Scientist: The target is small ribosomal subunit protein bS6 from a Clostridiaceae bacterium: MVMNKYETMYIISPTVDDEQGKALVEKFNNLISEHGELEKVEEWGRKKLAYEVQDQKEGYYVLLYFSANPEFPAELERNFKINENILKYLILNKED

The starting nanobody, numbered sequentially along its chain, is: EVQLVESGGGLVQAGGSLRLSCVASGIDFARAELAWYRQPPGNERDWVATIILRFAEYADSVKGRFTVSRDNAKNTLYLQMNSLEPEDTATYYCWDNENDIWGQGTLVTVSS

Co-folded model of the target and the binder:
């Protein structure tokens, strides 16, 4: 089984309360753990955005390090895209 | 104290290239969220590019032509600008998110 190492940073909308935010973080941690190995979670907290996204000027930054098969990043991206409370996300393959 | 110093601006013909530098001091550079902005003459300051760790993003107007990068050993942020157009004429600023600090800017003029 081929496993690649990835980094992702996603940004939760500031309109989400603490409980909803915690649930979102757990959701994506679980999703990754179901499809690979979650290596590290860093919650960077609320930060200003360099540009306005969905009329928001800040967001809650979460950085994840994980290993998964090469097909999983597309699934993770789909899960980010469909969630209205995720302002932005970026996924990088550390092996590239 | 936190300081950002831009350099590398100048006069260039359309289609040309320039590389801007921003030397940072007093910040945790390796983990900093840093950005380039530009202010065209008589206009508002516009976002150009952002970099945090290895993640980079670009404004649509510069995507494919500009590349942001960083050298953590030199505490230096770069902006490589290719295929320059007269509309890219502006004073370019670097910005540090954590401290909300700007450099003094470096002027880029693209002649047609």
């Amino acid at each position: 089984m081929v496993m690649n190492k990835y980094e992702t940073m996603y940004i939760i909308s500031p309109t989400v309360d603490d409980e909803q935010g915690k649930a979102l973080v757990e959701k994506f941690n679980n999703l990754i753990s179901e499809h690979g190995e979650l290596e590290k979670v860093e919650e960077w907290g609320r930060k200003k955005l360099a540009y306005e996204v969905q009329d928001q000027k800040e967001g809650y930054y979460v950085l994840l390090y994980f290993s998964a098969n090469p097909e999983f990043p597309a699934e993770l991206e789909r899960n980010f895209k469909i969630n209205e409370n995720i302002l932005k996300y970026l996924i990088l393959n550390k092996e590239d | 104290e936190v300081q950002l110093v831009e350099s590398g601006g100048g006069l260039v013909q359309a289609g040309g290239s320039l590389r801007l530098s921003c030397v940072a001091s007093g910040i945790d550079f390796a983990r900093a969220e840093l950005a380039w902005y530009r202010q065209p003459p008589g206009n508002e300051r516009d976002w150009v590019a952002t970099i945090i760790l290895r993640f980079a993003e670009y404004a649509d107007s510069v995507k494919g032509r500009f590349t942001v990068s960083r050298d953590n050993a030199k505490n230096t942020l770069y902006l490589q600008m290719n295929s320059l157009e007269p509309e890219d004429t502006a004073t370019y600023y670097c910005w540090d998110n954590e401290n909300d600090i700007w450099g003094q800017g470096t002027l880029v003029t693209v002649s047609s």

Colleague: All structures and mutation effects here come from computer predictions, not measurements.

Scientist: Could Ile52 to Leu, in the binder's CDR2, cost it some of its grip?

Colleague: No, the predicted grip stays about as before. Ile52 rests against the target's Met9, Trp44 and Tyr61. Leucine keeps the aromatic partners but lets go of Met9, and the binder's Phe55 loses target Leu63. The starting design remains the template, the best version so far.

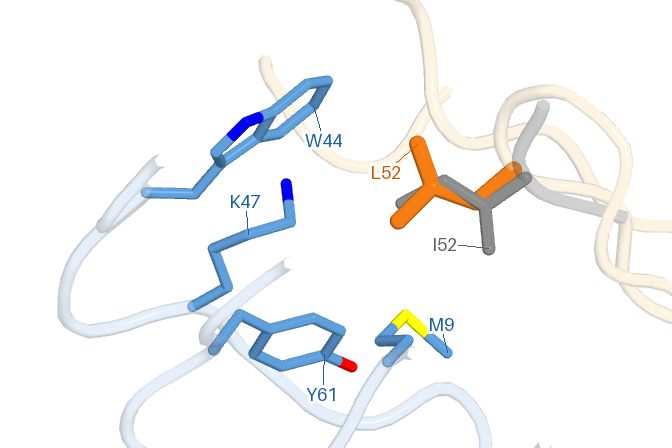
Ile52 to Leu, with the old side chain in gray, the new one in orange and target Met9, Trp44, Lys47 and Tyr61 in blue. Only one of the repeated predictions is pictured each time, with dashes for its possible hydrogen bonds; the discussion ignores those that don't recur across predictions.

Scientist: Does Asp100 to Trp, in CDR3, improve affinity?

Colleague: No, predicted affinity drops. Asp100 forms a salt bridge with target Lys48, whereas tryptophan only lies against that lysine. The binder's Glu98 gains a bridge to target Lys47, but its Glu57 and Trp95 lose packing on target Tyr51 and Ala50. The negative charge at position 100 probably matters.

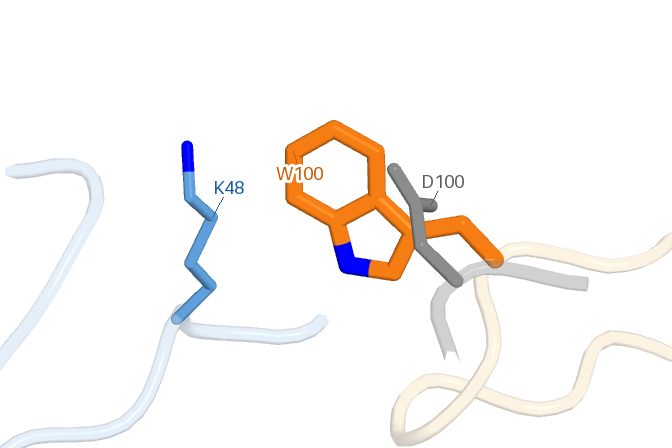
Asp100 to Trp beside target Lys48.

Scientist: Would Leu53 to Pro, in CDR2, strengthen the grip?

Colleague: No, it is predicted to weaken it greatly. Leu53 packs against target Trp44 and Leu63, and with proline the complex cannot be modelled reliably. Proline restricts the backbone and might distort the loop, though there are no dependable contacts to check that against.

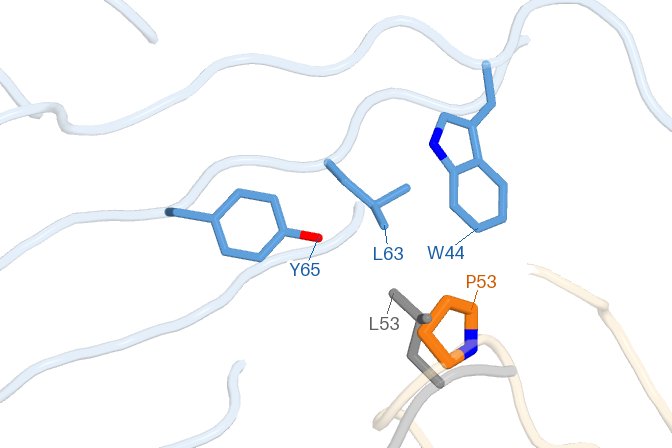
Leu53 to Pro near target Trp44, Leu63 and Tyr65.

Scientist: Should Leu53 to Trp go into an affinity-maturation round?

Colleague: It is optional, since predicted binding hardly changes. Tryptophan keeps the contacts with target Trp44 and Leu63 and adds a hydrogen bond to Glu7. Gains elsewhere, at target Lys47 and Ile91, may be offset as the binder's Tyr37, Trp47 and Thr50 lose hold of the target's Ala50 and Tyr51 loop. The template keeps leucine.

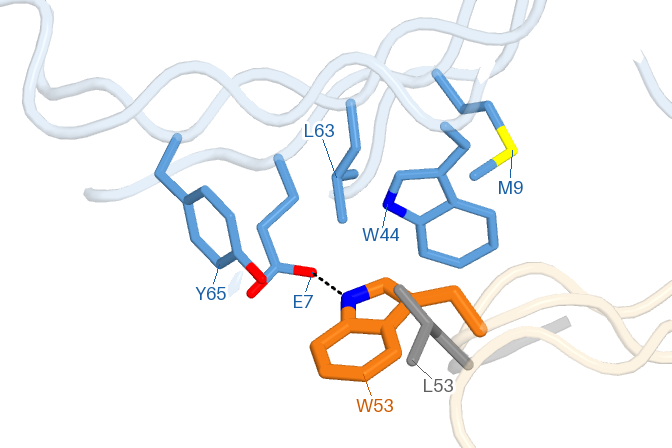
Leu53 to Trp among target Glu7, Met9, Trp44, Leu63 and Tyr65.

Scientist: Would you anticipate that Arg31 to Lys, in CDR1, binds less well than the template?

Colleague: Yes, weaker binding is predicted. Arg31 lies against target Trp44 and forms a salt bridge with Glu42. Lysine retains the packing but misses the bridge. The charge is the same, so arginine's longer reach and broader charged tip are the likely difference.

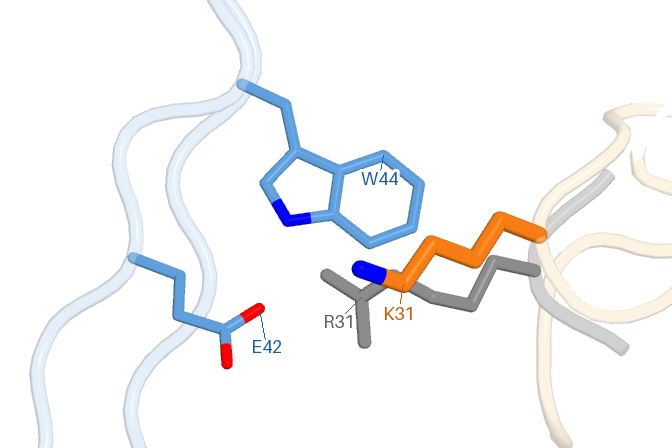
Arg31 to Lys beside target Glu42 and Trp44.

Scientist: Should I expect Leu53 to Asn to leave binding intact, or change it?

Colleague: Expect a change for the worse. Asparagine still touches target Trp44 and Leu63 and adds a hydrogen bond to Glu7, but a polar amide may suit those hydrophobic neighbours poorly. Despite some new contacts elsewhere, the binder also loses Arg31's bridge to target Glu42 and its framework packing on target Tyr51, along with Thr50's contact with target Ala50.

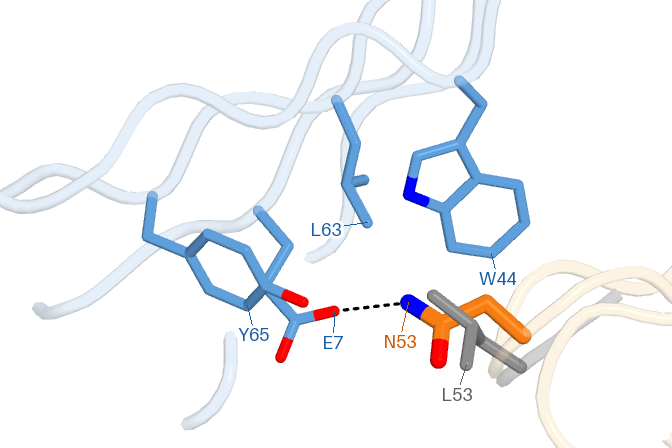
Leu53 to Asn near target Glu7, Trp44, Leu63 and Tyr65.

Scientist: Could Ile52 to Val loosen the grip?

Colleague: No, the predicted grip tightens, and this candidate becomes the template. Valine keeps target Met9 and Trp44 while giving up Tyr61. Losing a contact does not explain a gain, but perhaps the smaller side chain settles more comfortably here than either isoleucine or leucine.

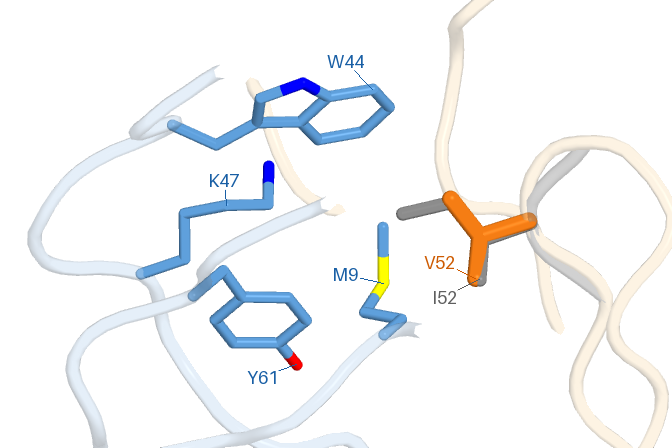
Ile52 to Val among target Met9, Trp44, Lys47 and Tyr61.

Scientist: On that new template, does Leu53 to Ser improve affinity?

Colleague: No, predicted affinity falls sharply. Serine makes a hydrogen bond to target Glu7 but gives up leucine's packing on Trp44 and Leu63. Next door, the binder's Arg54 loses its salt bridge with target Glu7, and Phe55 exchanges target Leu63 for Ile91. The hydrogen bond seems a poor substitute for hydrophobic cover.

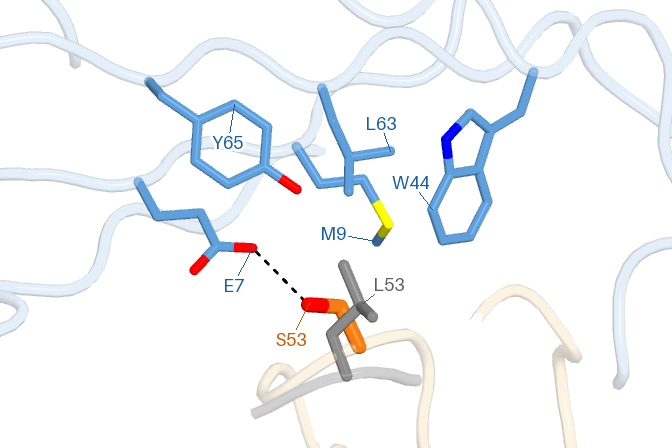
Leu53 to Ser among target Glu7, Met9, Trp44, Leu63 and Tyr65.

Scientist: Would Glu33 to Leu, in CDR1, strengthen the grip?

Colleague: Yes, it strengthens predicted binding and joins Val52 in the template. Glu33 both touches target Tyr61 and hydrogen-bonds to it, while leucine keeps only the packing. The binder's Tyr37 and Trp95 gain packing on target Ala50 and Lys48, and Glu98 bridges to target Lys47, although contacts from Thr50 to target Ala50 and from Glu57 to target Leu90 fade. Leucine may help by sparing the cost of drawing a charged group out of water.

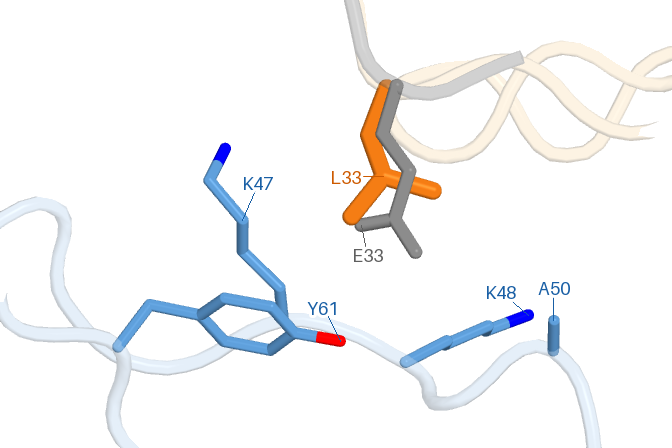
Glu33 to Leu near target Lys47, Lys48, Ala50 and Tyr61.

Scientist: Does Arg54 to Tyr, in CDR2, belong in a maturation round?

Colleague: No, it undermines predicted binding. Arg54 forms a salt bridge with target Glu7 while sitting close to the like charge of Lys94. Tyrosine removes both attraction and repulsion and merely grazes target Leu92. The attraction appears to be worth more than the relief.

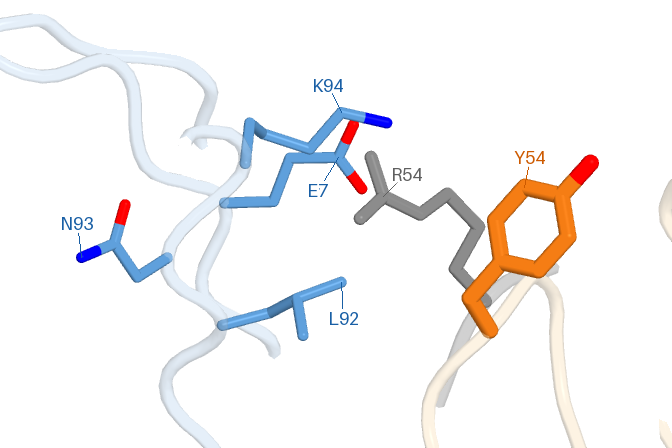
Arg54 to Tyr near target Glu7, Leu92, Asn93 and Lys94.

Scientist: Would you anticipate weaker binding from Leu53 to Phe?

Colleague: Yes, much weaker binding is predicted. Phenylalanine meets target Trp44 and Leu63 just as leucine does, so the contacts leave the drop unexplained. Size alone is a doubtful reason, because the larger tryptophan is tolerated, albeit in the starting design.

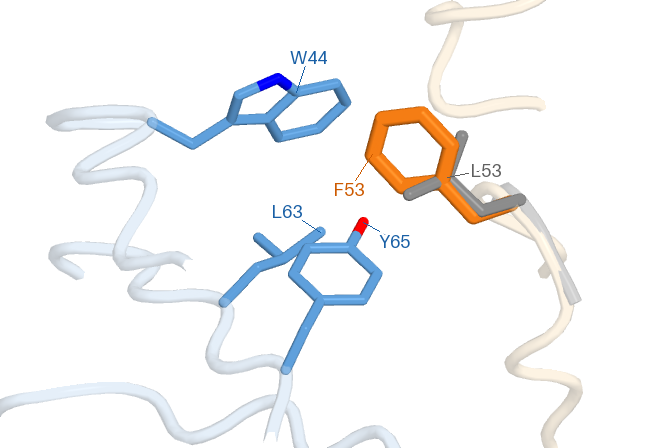
Leu53 to Phe beside target Trp44, Leu63 and Tyr65.

Scientist: Should Glu57 to Val, at the end of CDR2, leave binding intact or change it?

Colleague: The prediction is a large change for the worse. Glu57 packs against target Tyr51 and Lys88, hydrogen-bonding to the tyrosine and forming a salt bridge with the lysine. Valine touches Lys88 and Leu90 but can make neither polar interaction. Unlike at position 33, the glutamate here has an opposite charge to meet, which may be why it is so valuable.

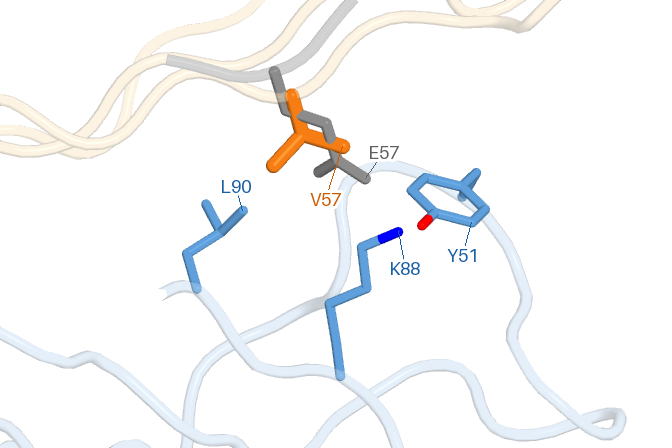
Glu57 to Val beside target Tyr51, Lys88 and Leu90.

Scientist: Could Thr50 to Leu, at the start of CDR2, cost some grip?

Colleague: No, the modelled grip is essentially unchanged. In this template Thr50 only brushes target Ala50, and leucine brushes Ala50 and Tyr51. The binder's Glu57 also stops packing against target Lys88. Neither side chain at position 50 seems to contribute much, and threonine stays.

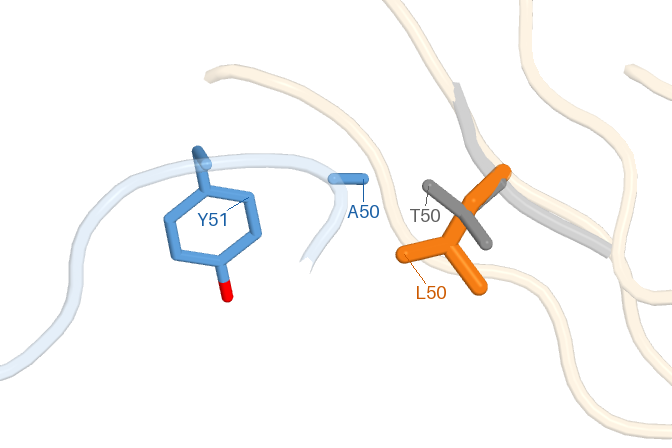
Thr50 to Leu near target Ala50 and Tyr51.

Scientist: Does Phe55 to Trp, in CDR2, improve affinity?

Colleague: No, predicted affinity declines. Phe55 covers a broad patch of the target's sheet, made of Glu7, Thr8, Met9, Leu63, Leu90 and Leu92. Tryptophan reaches the same residues, but the binder's Arg31 and Glu57 lose packing on target Trp44 and Lys88. The larger ring may nudge the binder out of its best position.

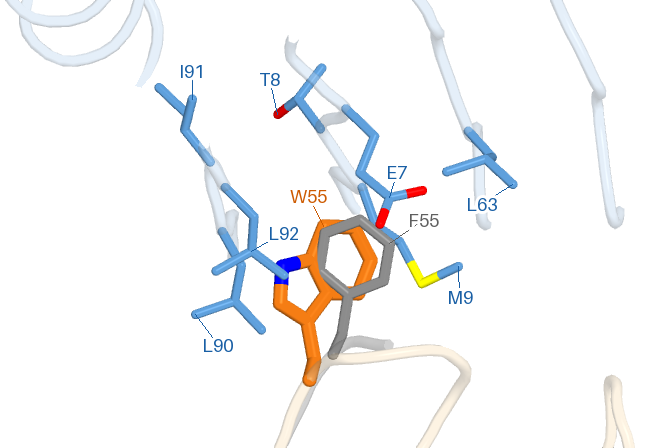
Phe55 to Trp against target Glu7, Thr8, Met9, Leu63, Leu90, Ile91 and Leu92.

Scientist: Would Leu53 to Tyr strengthen the grip?

Colleague: No, the predicted grip is far weaker. Tyrosine retains target Trp44 and Leu63, and both touches and hydrogen-bonds to Glu7. Target Lys47 picks up packing from the binder's Leu33 but loses its bridge with Glu98. That hardly accounts for so large a drop, particularly as phenylalanine fares similarly without losing the bridge.

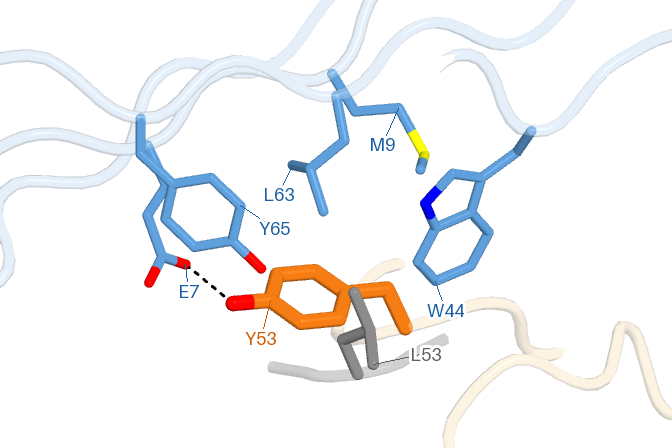
Leu53 to Tyr among target Glu7, Met9, Trp44, Leu63 and Tyr65.

Scientist: Should Asp100 to Leu go into a maturation round?

Colleague: No, it is predicted to damage binding badly. Asp100 lies against target Lys48 and pairs with its charge, and the leucine version yields no trustworthy arrangement of the two proteins. Together with the tryptophan result, this suggests that a hydrophobic side chain cannot replace the acid.

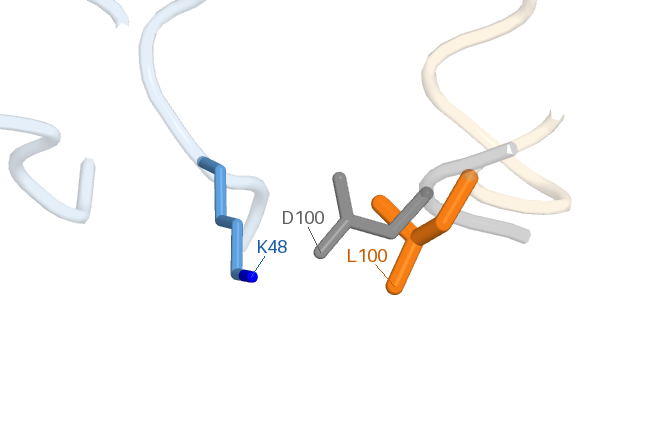
Asp100 to Leu near target Lys48.

Scientist: Would you anticipate that Ala56 to Thr, in CDR2, binds less well than the template?

Colleague: No, better binding is predicted, so Thr56 is carried forward alongside Leu33 and Val52. Both alanine and threonine make only glancing contact with target Leu90, but the binder's Arg54 now packs against target Lys94. The benefit may be indirect, with the branched threonine steadying the strand, though the contacts do not establish that.

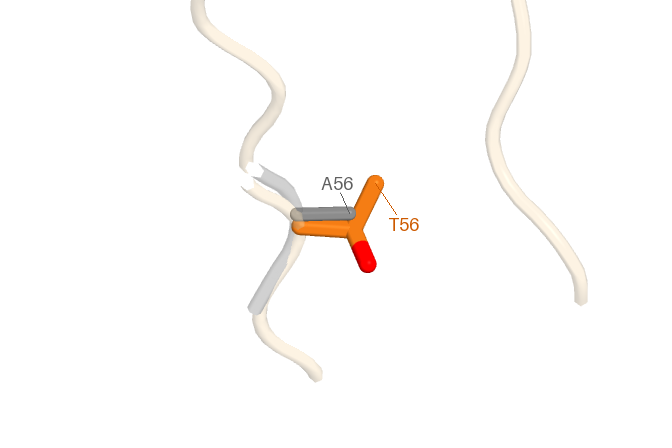
Ala56 to Thr, with no target residue near enough to be drawn.

Scientist: With Leu33 and Thr56 in place, should Leu53 to Ser leave binding intact or change it?

Colleague: Again, expect it to be much worse. Leucine's packing on target Trp44 and Leu63 gives way to faint contact with those residues, Glu7 and Tyr65, and the binder's Arg31 loses its bridge to target Glu42. In both templates serine looks too small and polar for this site.

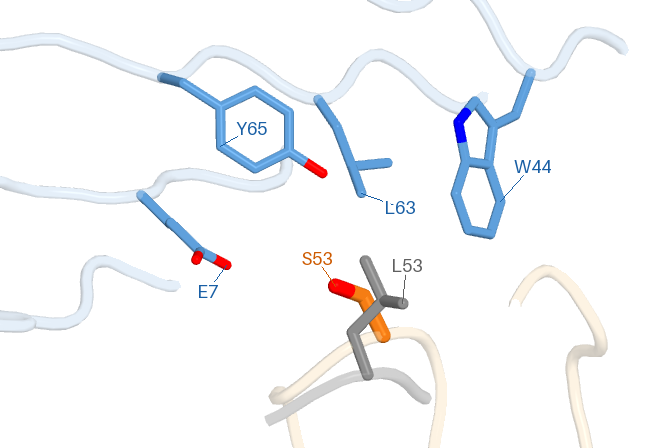
Leu53 to Ser near target Glu7, Trp44, Leu63 and Tyr65.

Scientist: Could Phe55 to Leu cost the binder some grip?

Colleague: Yes, the predicted grip loosens. Leucine holds target Glu7, Met9 and Leu90 but no longer reaches Thr8, Leu63 or Leu92. The binder's Glu57 regains target Leu90, while Arg54 slips off target Lys94. With tryptophan also worse, phenylalanine seems the best match for this patch in size and shape.

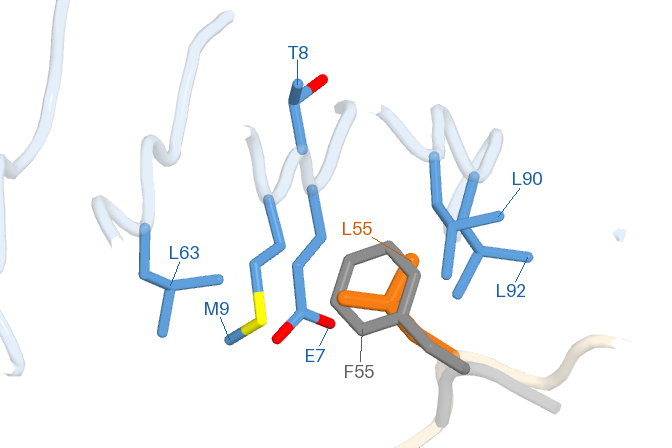
Phe55 to Leu against target Glu7, Thr8, Met9, Leu63, Leu90 and Leu92.

Scientist: Which design is best overall?

Colleague: The one combining Glu33 to Leu, Ile52 to Val and Ala56 to Thr. It is predicted to bind far better than the starting nanobody, and its interface is modelled with confidence.

Its sequence is: EVQLVESGGGLVQAGGSLRLSCVASGIDFARALLAWYRQPPGNERDWVATIVLRFTEYADSVKGRFTVSRDNAKNTLYLQMNSLEPEDTATYYCWDNENDIWGQGTLVTVSS

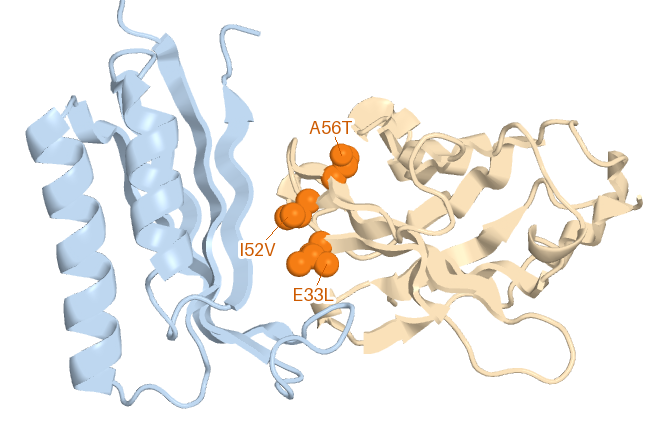
The final complex, with the target in pale blue, the binder in pale orange and the side chains that differ from the start as orange spheres.

Scientist: So what does this target want from a binder?

Colleague: The predictions favor closely fitted hydrophobic side chains on its sheet. The binder's Phe55 covers the patch around target Met9, Leu63, Leu90 and Leu92, Leu53 meets Trp44 and Leu63, Val52 meets Met9 and Trp44, and Leu33 rests on Tyr61. Threonine is preferred to alanine at binder position 56, despite scarcely touching the target.

Around that core, they favor matched charges: the binder's Arg31 with target Glu42, Glu57 with Lys88 and with Tyr51's hydroxyl, and Asp100 with Lys48. Arginine also beats tyrosine at binder position 54, although in the final model it lies against target Lys94 and its bridge to Glu7 is absent. The binder's Tyr37, Trp47, Trp95, Asn97 and Glu98 hold the target stretch from Lys47 to Tyr51, but no candidate tests them directly.

The predictions argue against hydrophobic replacements for the binder's Glu57 and Asp100, lysine at position 31, and leucine or tryptophan at 55. At position 53 they disfavor proline, serine, asparagine, phenylalanine and tyrosine. Only tryptophan matches leucine there, and a new hydrogen bond to target Glu7 never brings a predicted gain.